# Design review: a minibinder for a cyclic nucleotide-binding domain

A phenylalanine near the target's C-terminus stands out at this site, meeting both the first and second helices of the starting binder beside a broad hydrophobic surface. The target is a cyclic nucleotide-binding domain-containing protein from Candidatus Desantisbacteria, and the binder has 65 residues in three helices. All structures and binding changes described here are computational predictions, not observations.

Target sequence: MAKKKSFTDISSVELHNLDAVLRGINFLAQFNLGELEKLIFRLKKISFKKGKTVVKEGEPGDSFYFISKGKVGVWIKKGLSKSLIRHLGPGEYFGEMALLTGSHRTATIIVEEDAEFFVLSKDNFREILLGNPFLMDMIMQTSEKRKTELIMEKGK

Starting binder: MKISPNNPIDVASFAMIILFALFGADEEIRRRSADFIRETLESMPEEDAKELLRKGIRALREMFS

Structure prediction before any mutation:
Amino acid sequence: MAKKKSFTDISSVELHNLDAVLRGINFLAQFNLGELEKLIFRLKKISFKKGKTVVKEGEPGDSFYFISKGKVGVWIKKGLSKSLIRHLGPGEYFGEMALLTGSHRTATIIVEEDAEFFVLSKDNFREILLGNPFLMDMIMQTSEKRKTELIMEKGK
Amino acid sequence: MKISPNNPIDVASFAMIILFALFGADEEIRRRSADFIRETLESMPEEDAKELLRKGIRALREMFS
């Protein structure tokens, strides 16, 4: 049964999906998903309070962020003001565009609800993606949609 | 594409795909990630598949610790 928005509820649903995959492989049917669950809840997370800026437009990119809890806003400079492009929540990520292009942050990320992130360094992120075409394709599809969104918002 | 449990880059990329299968917000990304995991593990000898999965789970902890 799918549950709404809590990290625990989302984790239970996703564990059932992975369980279904692993049970379809005979020699893995005995794999203990309870150990996987314990591992995931023990991953080191970096926390930010509401109102904090996590990355700032124009600064060099140094990390990739996966959201485990909370909510952030994605902002860009537009003339003398700034414009909110979208919100991001648990299970979404940011910071990939600057790391993929080797350039500077394309947006400012501000915490809107106390948030927790899994963080990956630039070097590790790039090495992993260059080594795996499937993962690269997935991340690039998201990055291209976000690039288009930025261009459209700036042209408004 | 061939993935080896003895290649640290392959293990790390597999770990990230596990993260997306478990925590991804987008249902299609979760499904594609889960399918990739299944296909990868089914494409290799049983002992290699077990080792890749074990190493991938351990790498999640190390990558984000």
């Amino acid at each position: 049964m799918a549950k709404k928005k809590s990290f625990t509820d989302i984790s239970s649903v996703e564990l059932h999906n992975l369980d279904a995959v692993l049970r379809g492989i005979n020699f893995l049917a005995q794999f203990n998903l309870g150990e996987l669950e314990k591992l995931i809840f023990r991953l080191k997370k970096i926390s930010f309070k509401k109102g904090k800026t996590v990355v700032k437009e124009g600064e060099p990119g140094d990390s990739f962020y996966f959201i485990s809890k909370g909510k952030v806003g994605v902002w860009i400079k537009k003339g003398l003001s700034k414009s909110l492009i979208r919100h991001l929540g648990p299970g979404e990520y940011f910071g990939e565009m600057a790391l993929l292009t080797g350039s500077h942050r394309t947006a400012t990320i501000i915490v809107e609800e106390d948030a927790e992130f899994f963080v990956l360094s630039k070097d590790n992120f790039r090495e992993i993606l260059l080594g795996n075409p499937f993962l690269m394709d997935m991340i690039m599809q998201t990055s291209e949609k976000r690039k288009t969104e930025l261009i459209m918002e700036k042209g408004k | 594409m061939k993935i080896s449990p003895n290649n640290p880059i392959d293990v790390a990329s597999f770990a990230m795909i596990i993260l997306f299968a478990l925590f991804g917000a987008d249902e299609e990304i979760r499904r594609r990630s889960a399918d990739f995991i299944r296909e990868t593990l089914e494409s290799m000898p049983e002992e290699d598949a077990k080792e890749l999965l074990r190493k991938g789970i351990r790498a999640l902890r190390e990558m984000f610790s």

Each mutant is made from the incumbent, the best design so far. Replacements are always in the binder, and the residues they contact belong to the target.

1. Ser33Glu replaces a helix 2 serine that grazes target Phe134 and Met138. The mutant scores far below the starting design. No reliable complex emerges, probably because a larger, charged side chain suits these hydrophobic neighbors poorly.

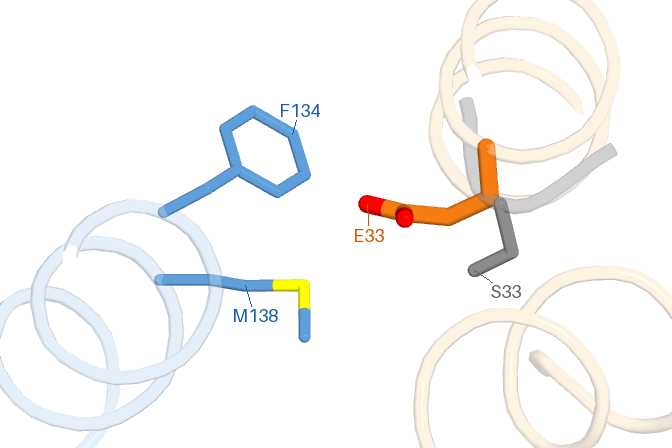
Ser33Glu, with the old side chain gray, the new one orange, and target Phe134 and Met138 blue. Throughout, dashed lines are the polar contacts of just the one model drawn; a bond that most other predictions lack is treated as absent in the text.

2. Ile29Gly removes a helix 2 side chain that rests on target Met138. Predicted binding is improved, and this becomes the incumbent. Gly29 hardly reaches Met138, so the contacts do not explain the gain, though relief of crowding is possible.

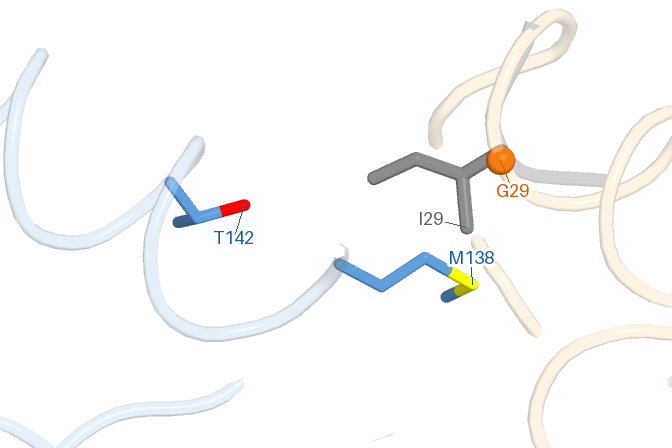
Ile29Gly beside target Met138 and Thr142.

3. Ser65Gln lengthens the binder's last residue, which brushes target Lys44. Predicted binding is essentially unchanged, and the incumbent stays. Glutamine makes the same marginal contact, while binder Phe64 loses a backbone hydrogen bond to Lys44.

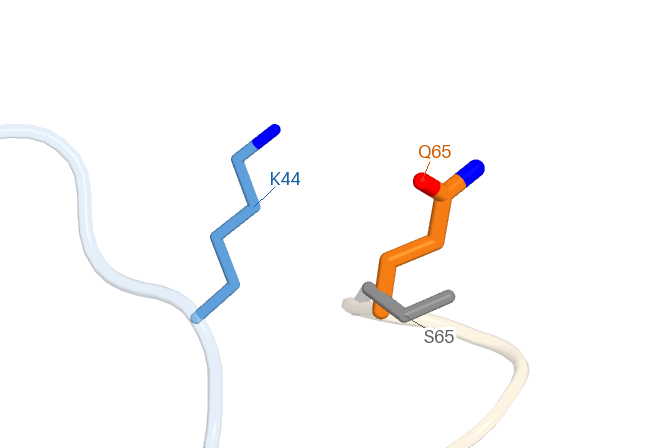
Ser65Gln near target Lys44.

4. Phe20Tyr, Ile37Val and Leu53Ala alter all three helices. Phe20 occupies a pocket of target Phe66, Tyr93, Leu135, Met138 and Ile139; Ile37 meets Leu18; Leu53 meets Leu22, Leu28 and Phe31. The calculation strongly disfavors the mutant and finds no dependable placement. A buried hydroxyl or the loss of hydrophobic bulk could be responsible.

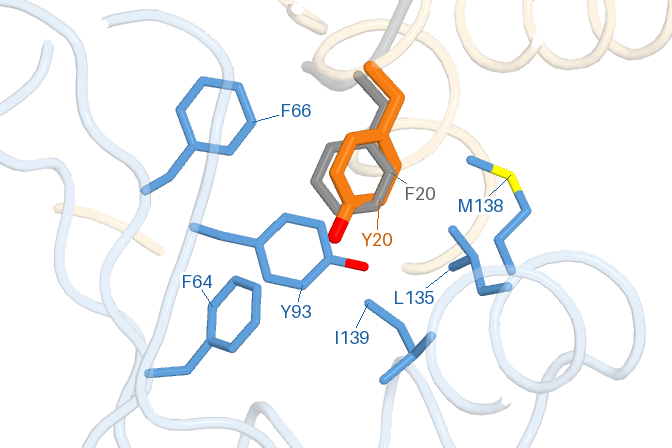
Phe20Tyr among target Phe66, Tyr93, Leu135, Met138 and Ile139.

5. Ile17Val, Glu46Lys and Ser65Gln change residues that touch target Phe134, Phe27 and, faintly, Lys44, respectively. The mutant outperforms the incumbent in silico, and all three replacements carry forward. Val17 contacts Phe134 and Leu135, Lys46 stays on Phe27, and binder Met16 gains target Leu129. Ser65Gln was neutral alone, which suggests a role for the others, but neither is isolated.

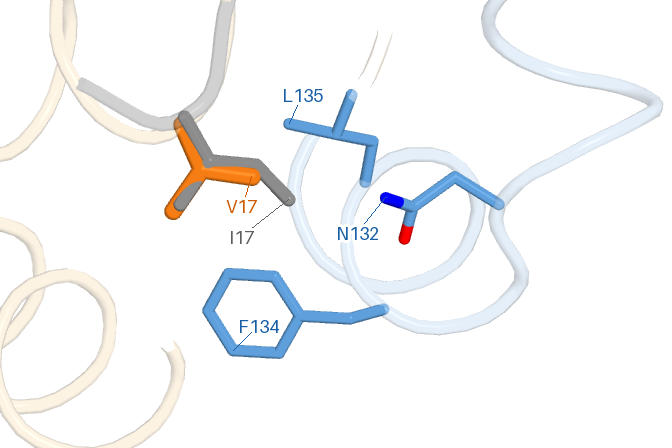
Ile17Val beside target Asn132, Phe134 and Leu135.

6. Leu19Phe enlarges a residue lying against target Phe66 and Phe118, and Arg61Lys exchanges a positive residue near target Arg42. The modelled interaction gets weaker. Phe19 keeps the same partners, but binder Met16 loses target Phe64, Phe125 and Leu135, so the bulkier ring may displace helix 1. Lys61 only skims Leu39 and Leu43.

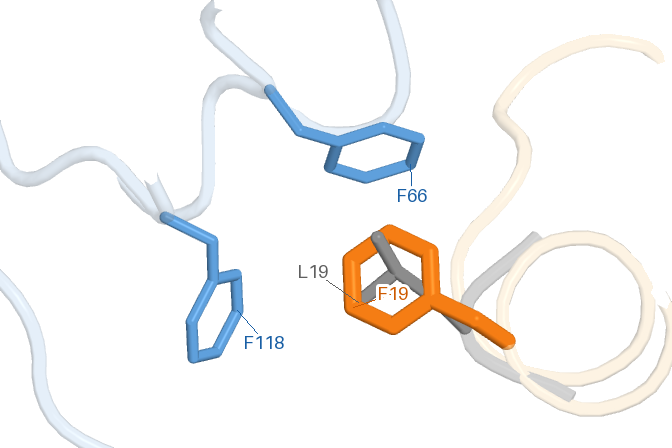
Leu19Phe against target Phe66 and Phe118.

7. Arg61Glu reverses the helix 3 charge that sits close to target Arg42. This mutant scores above the incumbent and takes its place. Glu61 leans on target Leu39, and the likely benefit is the removal of repulsion between the arginines.

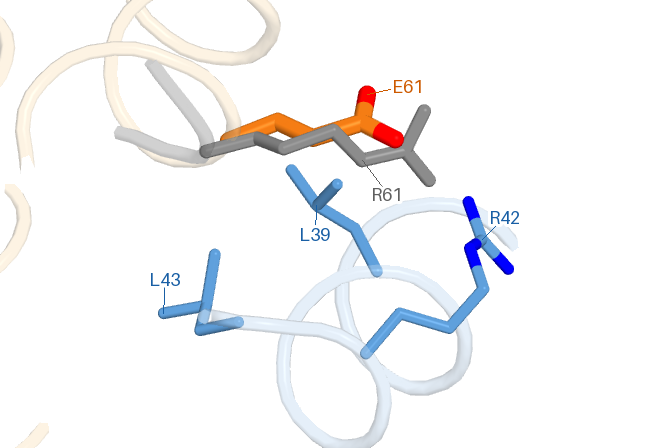
Arg61Glu with target Leu39, Arg42 and Leu43.

8. Met16Leu, Arg30Lys and Met44Lys come together. Met16 sits among target Phe64, Phe125, Ile128, Leu129 and Leu135, Arg30 forms a salt bridge with Glu14, and Met44 has no lasting partner. Predicted binding is reduced. Lys30 keeps the bridge and Lys44 stays free, but Leu16 reaches only Leu120 and Leu135. Branched leucine may fill this pocket less well than flexible methionine.

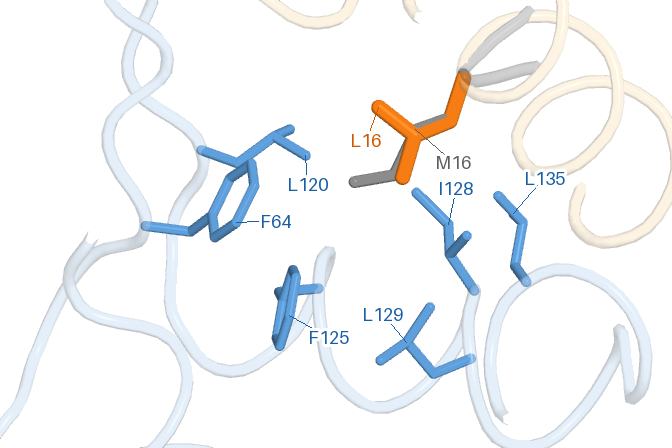
Met16Leu among target Phe64, Leu120, Phe125, Ile128, Leu129 and Leu135.

9. Ala25Gly trims the loop after helix 1, where alanine touches target Gly91 and shares a backbone hydrogen bond with it. The modelled interaction gets much weaker. That bond survives, but the packing disappears, as does a backbone bond from binder Gln65 to target Val119. The methyl group plausibly both seats and stiffens the loop.

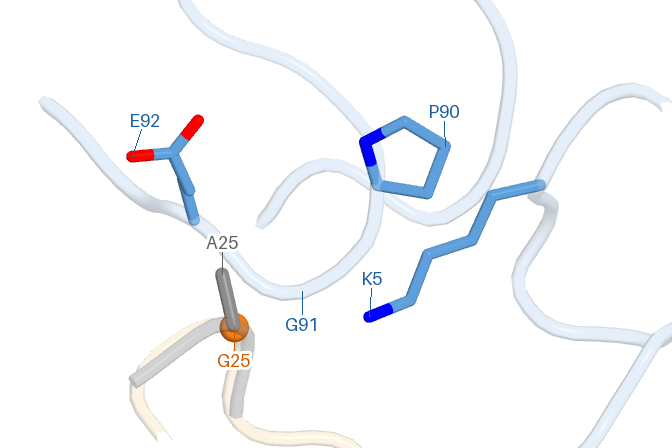
Ala25Gly near target Pro90, Gly91 and Glu92.

10. Ile57Met changes a helix 3 residue in contact with target Phe31 and Leu36. The mutant scores about level with the incumbent and is not kept. Methionine retains both partners and adds Leu39, suggesting that this patch accepts either hydrophobic shape.

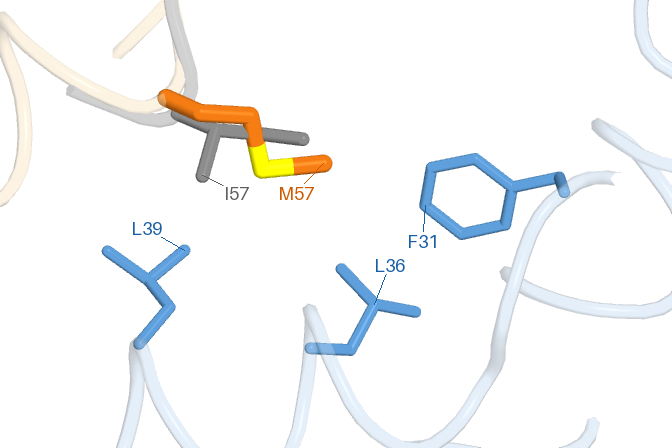
Ile57Met against target Phe31, Leu36 and Leu39.

11. Phe20Asp, Arg32Leu and Ala34Glu redistribute charge. Phe20 fills its hydrophobic pocket; Arg32 touches target Phe134, pairs with Asp137 and hydrogen-bonds to Gln141; Ala34 grazes Val21. The mutant underperforms badly in silico, with no credible binding mode. A carboxylate in the pocket is the likeliest cause, though the other replacements may contribute.

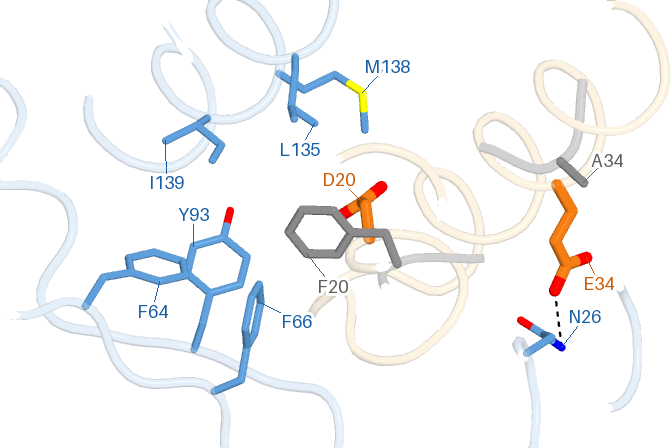
Phe20Asp and Ala34Glu, with target residues including Asn26, Phe66, Tyr93 and Met138.

12. Ala25Gly, at the contact with target Gly91, is paired with Pro45Ser, at a loop position without a steady partner. Predicted binding is greatly reduced. Gly25 again keeps only its backbone bond, and Ser45 gains nothing. Ala25Gly alone appears sufficient to explain the drop.

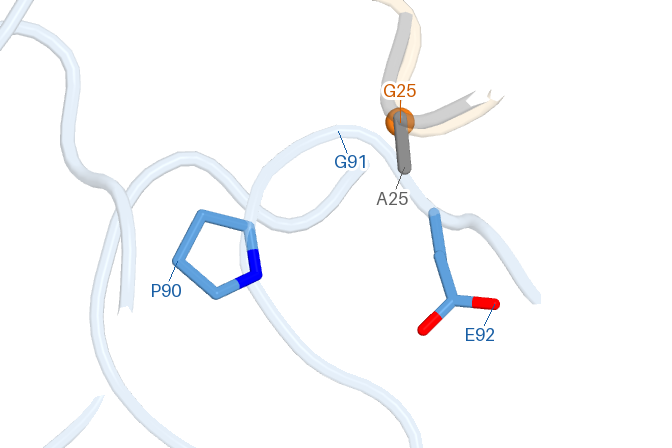
Ala25Gly beside target Pro90, Gly91 and Glu92.

13. Leu22Phe, Glu61Arg and Phe64His are combined. Binder Leu22 touches target Leu18 and Leu36, Glu61 touches Leu39, and binder Phe64 touches Phe118. The result scores far below the incumbent. Phe22 meets Leu18 and Ile40, and His64 hydrogen-bonds to the Lys44 backbone, but the binder's tail loses contacts with Val119 and Leu120. Renewed repulsion from target Arg42 probably accounts for part of the loss.

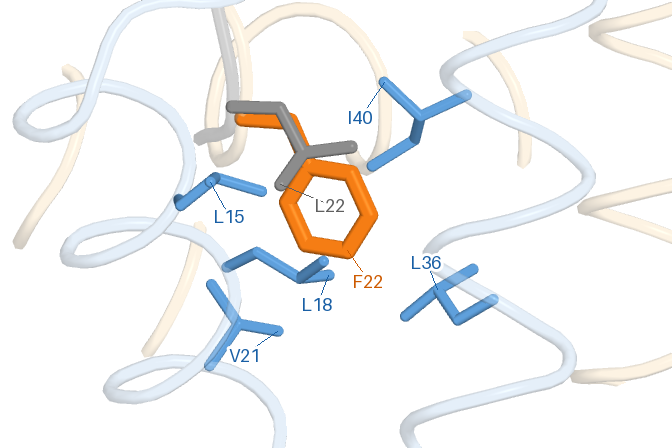
Leu22Phe among target Leu15, Leu18, Leu36 and Ile40.

14. Met16Leu and Ala25Gly alter the residue in the pocket around target Phe125 and the one against Gly91. The pair is heavily disfavored by the calculation. Leu16 retains only Leu135, and Gly25 loses its packing. Since Ala25Gly is so costly alone, the leucine's share is uncertain.

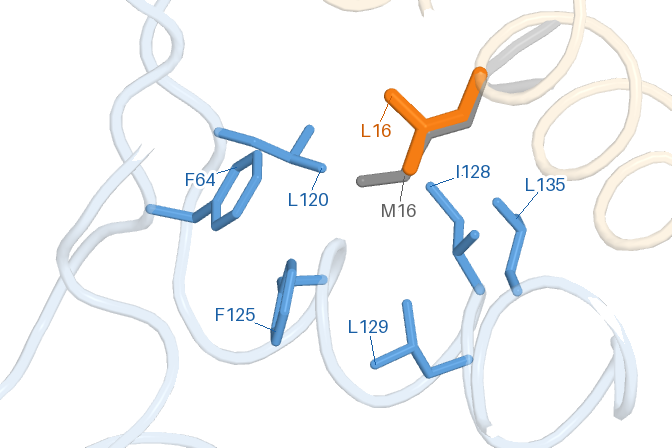
Met16Leu with target residues including Phe125, Ile128 and Leu135.

15. Lys46Gly removes a side chain that lies on target Phe27 at the start of helix 3. Predicted binding is sharply reduced. Glycine scarcely reaches the ring, binder Glu61 leaves target Leu39, and Gln65 loses its bond to Val119. Lysine's aliphatic stem likely covers Phe27, and glycine may also loosen the helix.

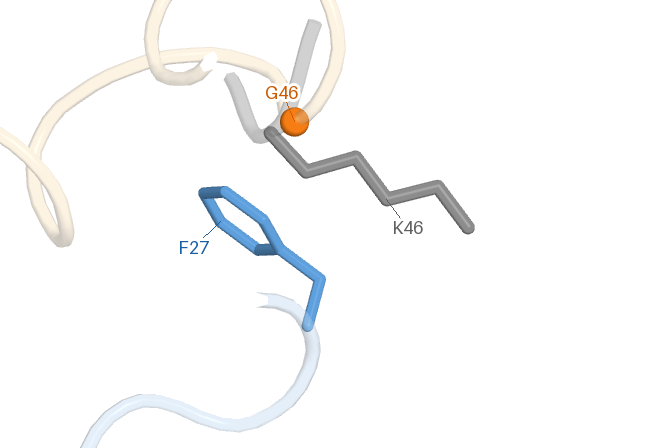
Lys46Gly beside target Phe27.

16. Phe64Tyr adds a hydroxyl to the binder tail's ring, which rests on target Phe118. The mutant underperforms by a wide margin in silico. The binder shifts: Tyr64 only brushes Lys5, Lys45 and Phe118, Met16 loses Phe125 and Ile128, and Ile57 loses Leu36. The original position seems unable to accommodate the polar tip.

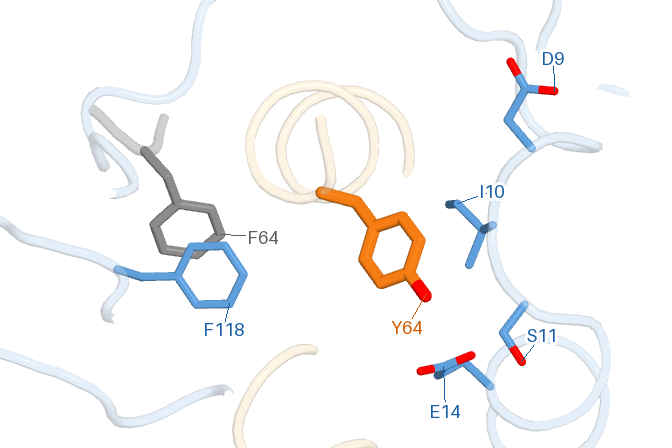
Phe64Tyr, with the old binder laid onto the new pose, near target Asp9, Ile10, Ser11, Glu14 and Phe118.

17. Ser13Val, Phe23Thr and Phe36Thr introduce branched side chains. Ser13 hydrogen-bonds to target Asn132, Phe23 sits among Ile10, Ile40, Phe66 and Phe118, and Phe36 meets Phe134. The calculation strongly disfavors this mutant and cannot place it reliably. Losing two rings and a hydrogen-bonding group is a plausible cause, but their effects cannot be separated.

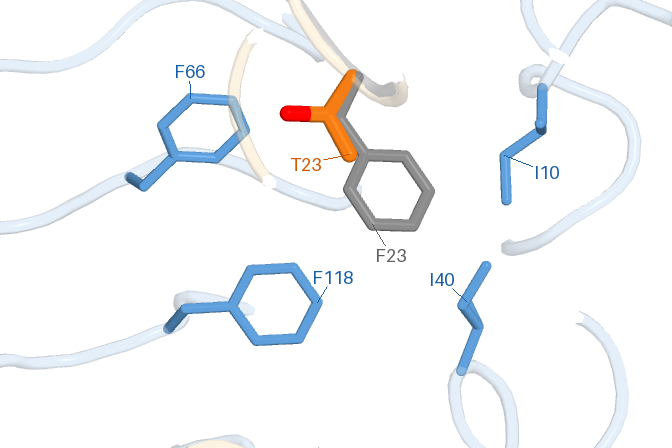
Phe23Thr, laid onto the earlier design's pose, among target Ile10, Ile40, Phe66 and Phe118.

18. Phe23Tyr and Gln65Tyr change the ring beside target Ile10, Ile40, Phe66 and Phe118, and the terminal residue bonded to the Val119 backbone. The modelled interaction gets stronger, and both replacements are kept. Tyr23 holds its partners except Phe118 and hydrogen-bonds to the Ile40 backbone. Tyr65 keeps the Val119 bond and spreads onto Ile46 and Ser121, while binder Glu61 gains contact with target Arg42. Either tyrosine could supply the gain.

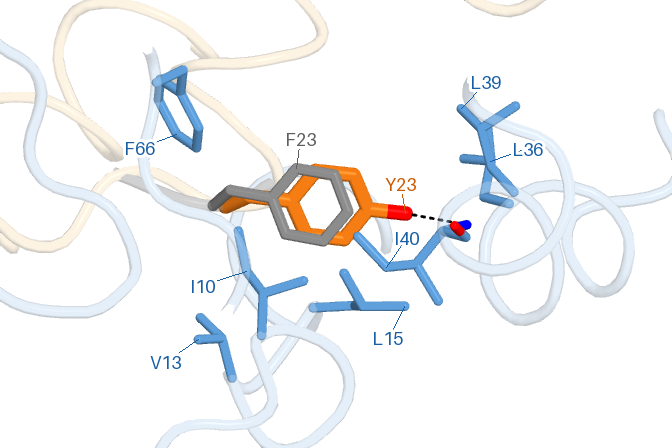
Phe23Tyr among target residues including Ile10, Leu39, Ile40 and Phe66.

The best design is mutant 18, which carries Ile17Val, Phe23Tyr, Ile29Gly, Glu46Lys, Arg61Glu and Ser65Tyr. It scores far above the starting design, and its interface is predicted with confidence.

Final binder: MKISPNNPIDVASFAMVILFALYGADEEGRRRSADFIRETLESMPKEDAKELLRKGIRALEEMFY

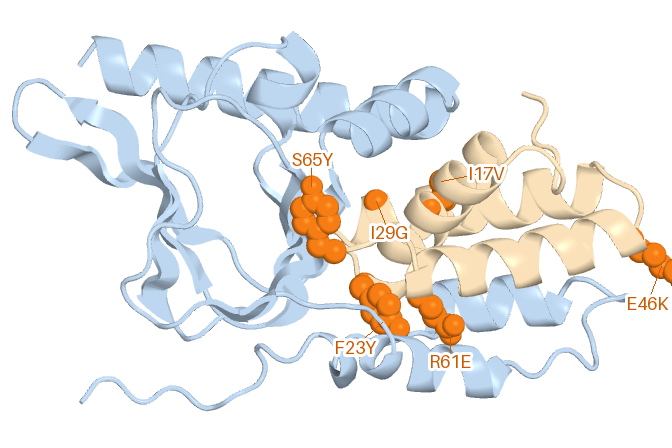
The final complex, with the target pale blue, the binder pale orange, and side chains that differ from the start as orange spheres.

The predictions favor a binder that fills the target's hydrophobic pockets from helix 1. The best arrangement has flexible Met16 against target Phe64, Ile128 and Leu135, Leu19 against Phe66 and Phe118, and Phe20 in the pocket bounded by Tyr93 and Met138. Position 23 suits an aromatic ring, including a tyrosine whose hydroxyl finds the Ile40 backbone. These preferences all rest on combined replacements and are therefore tentative.

Single replacements give firmer guidance. The calculation favors alanine over glycine at binder position 25, glycine over isoleucine at 29, and a side chain at 46 long enough to cover target Phe27. It also favors glutamate at 61, which forms a salt bridge with target Arg42 in the final model, and phenylalanine at 64 against Phe118. Isoleucine and methionine serve about equally at 57. The predictions argue against glutamate at 33, glycine at 25 or 46, positive charge at 61, tyrosine at 64 and, less certainly, polar groups at 20.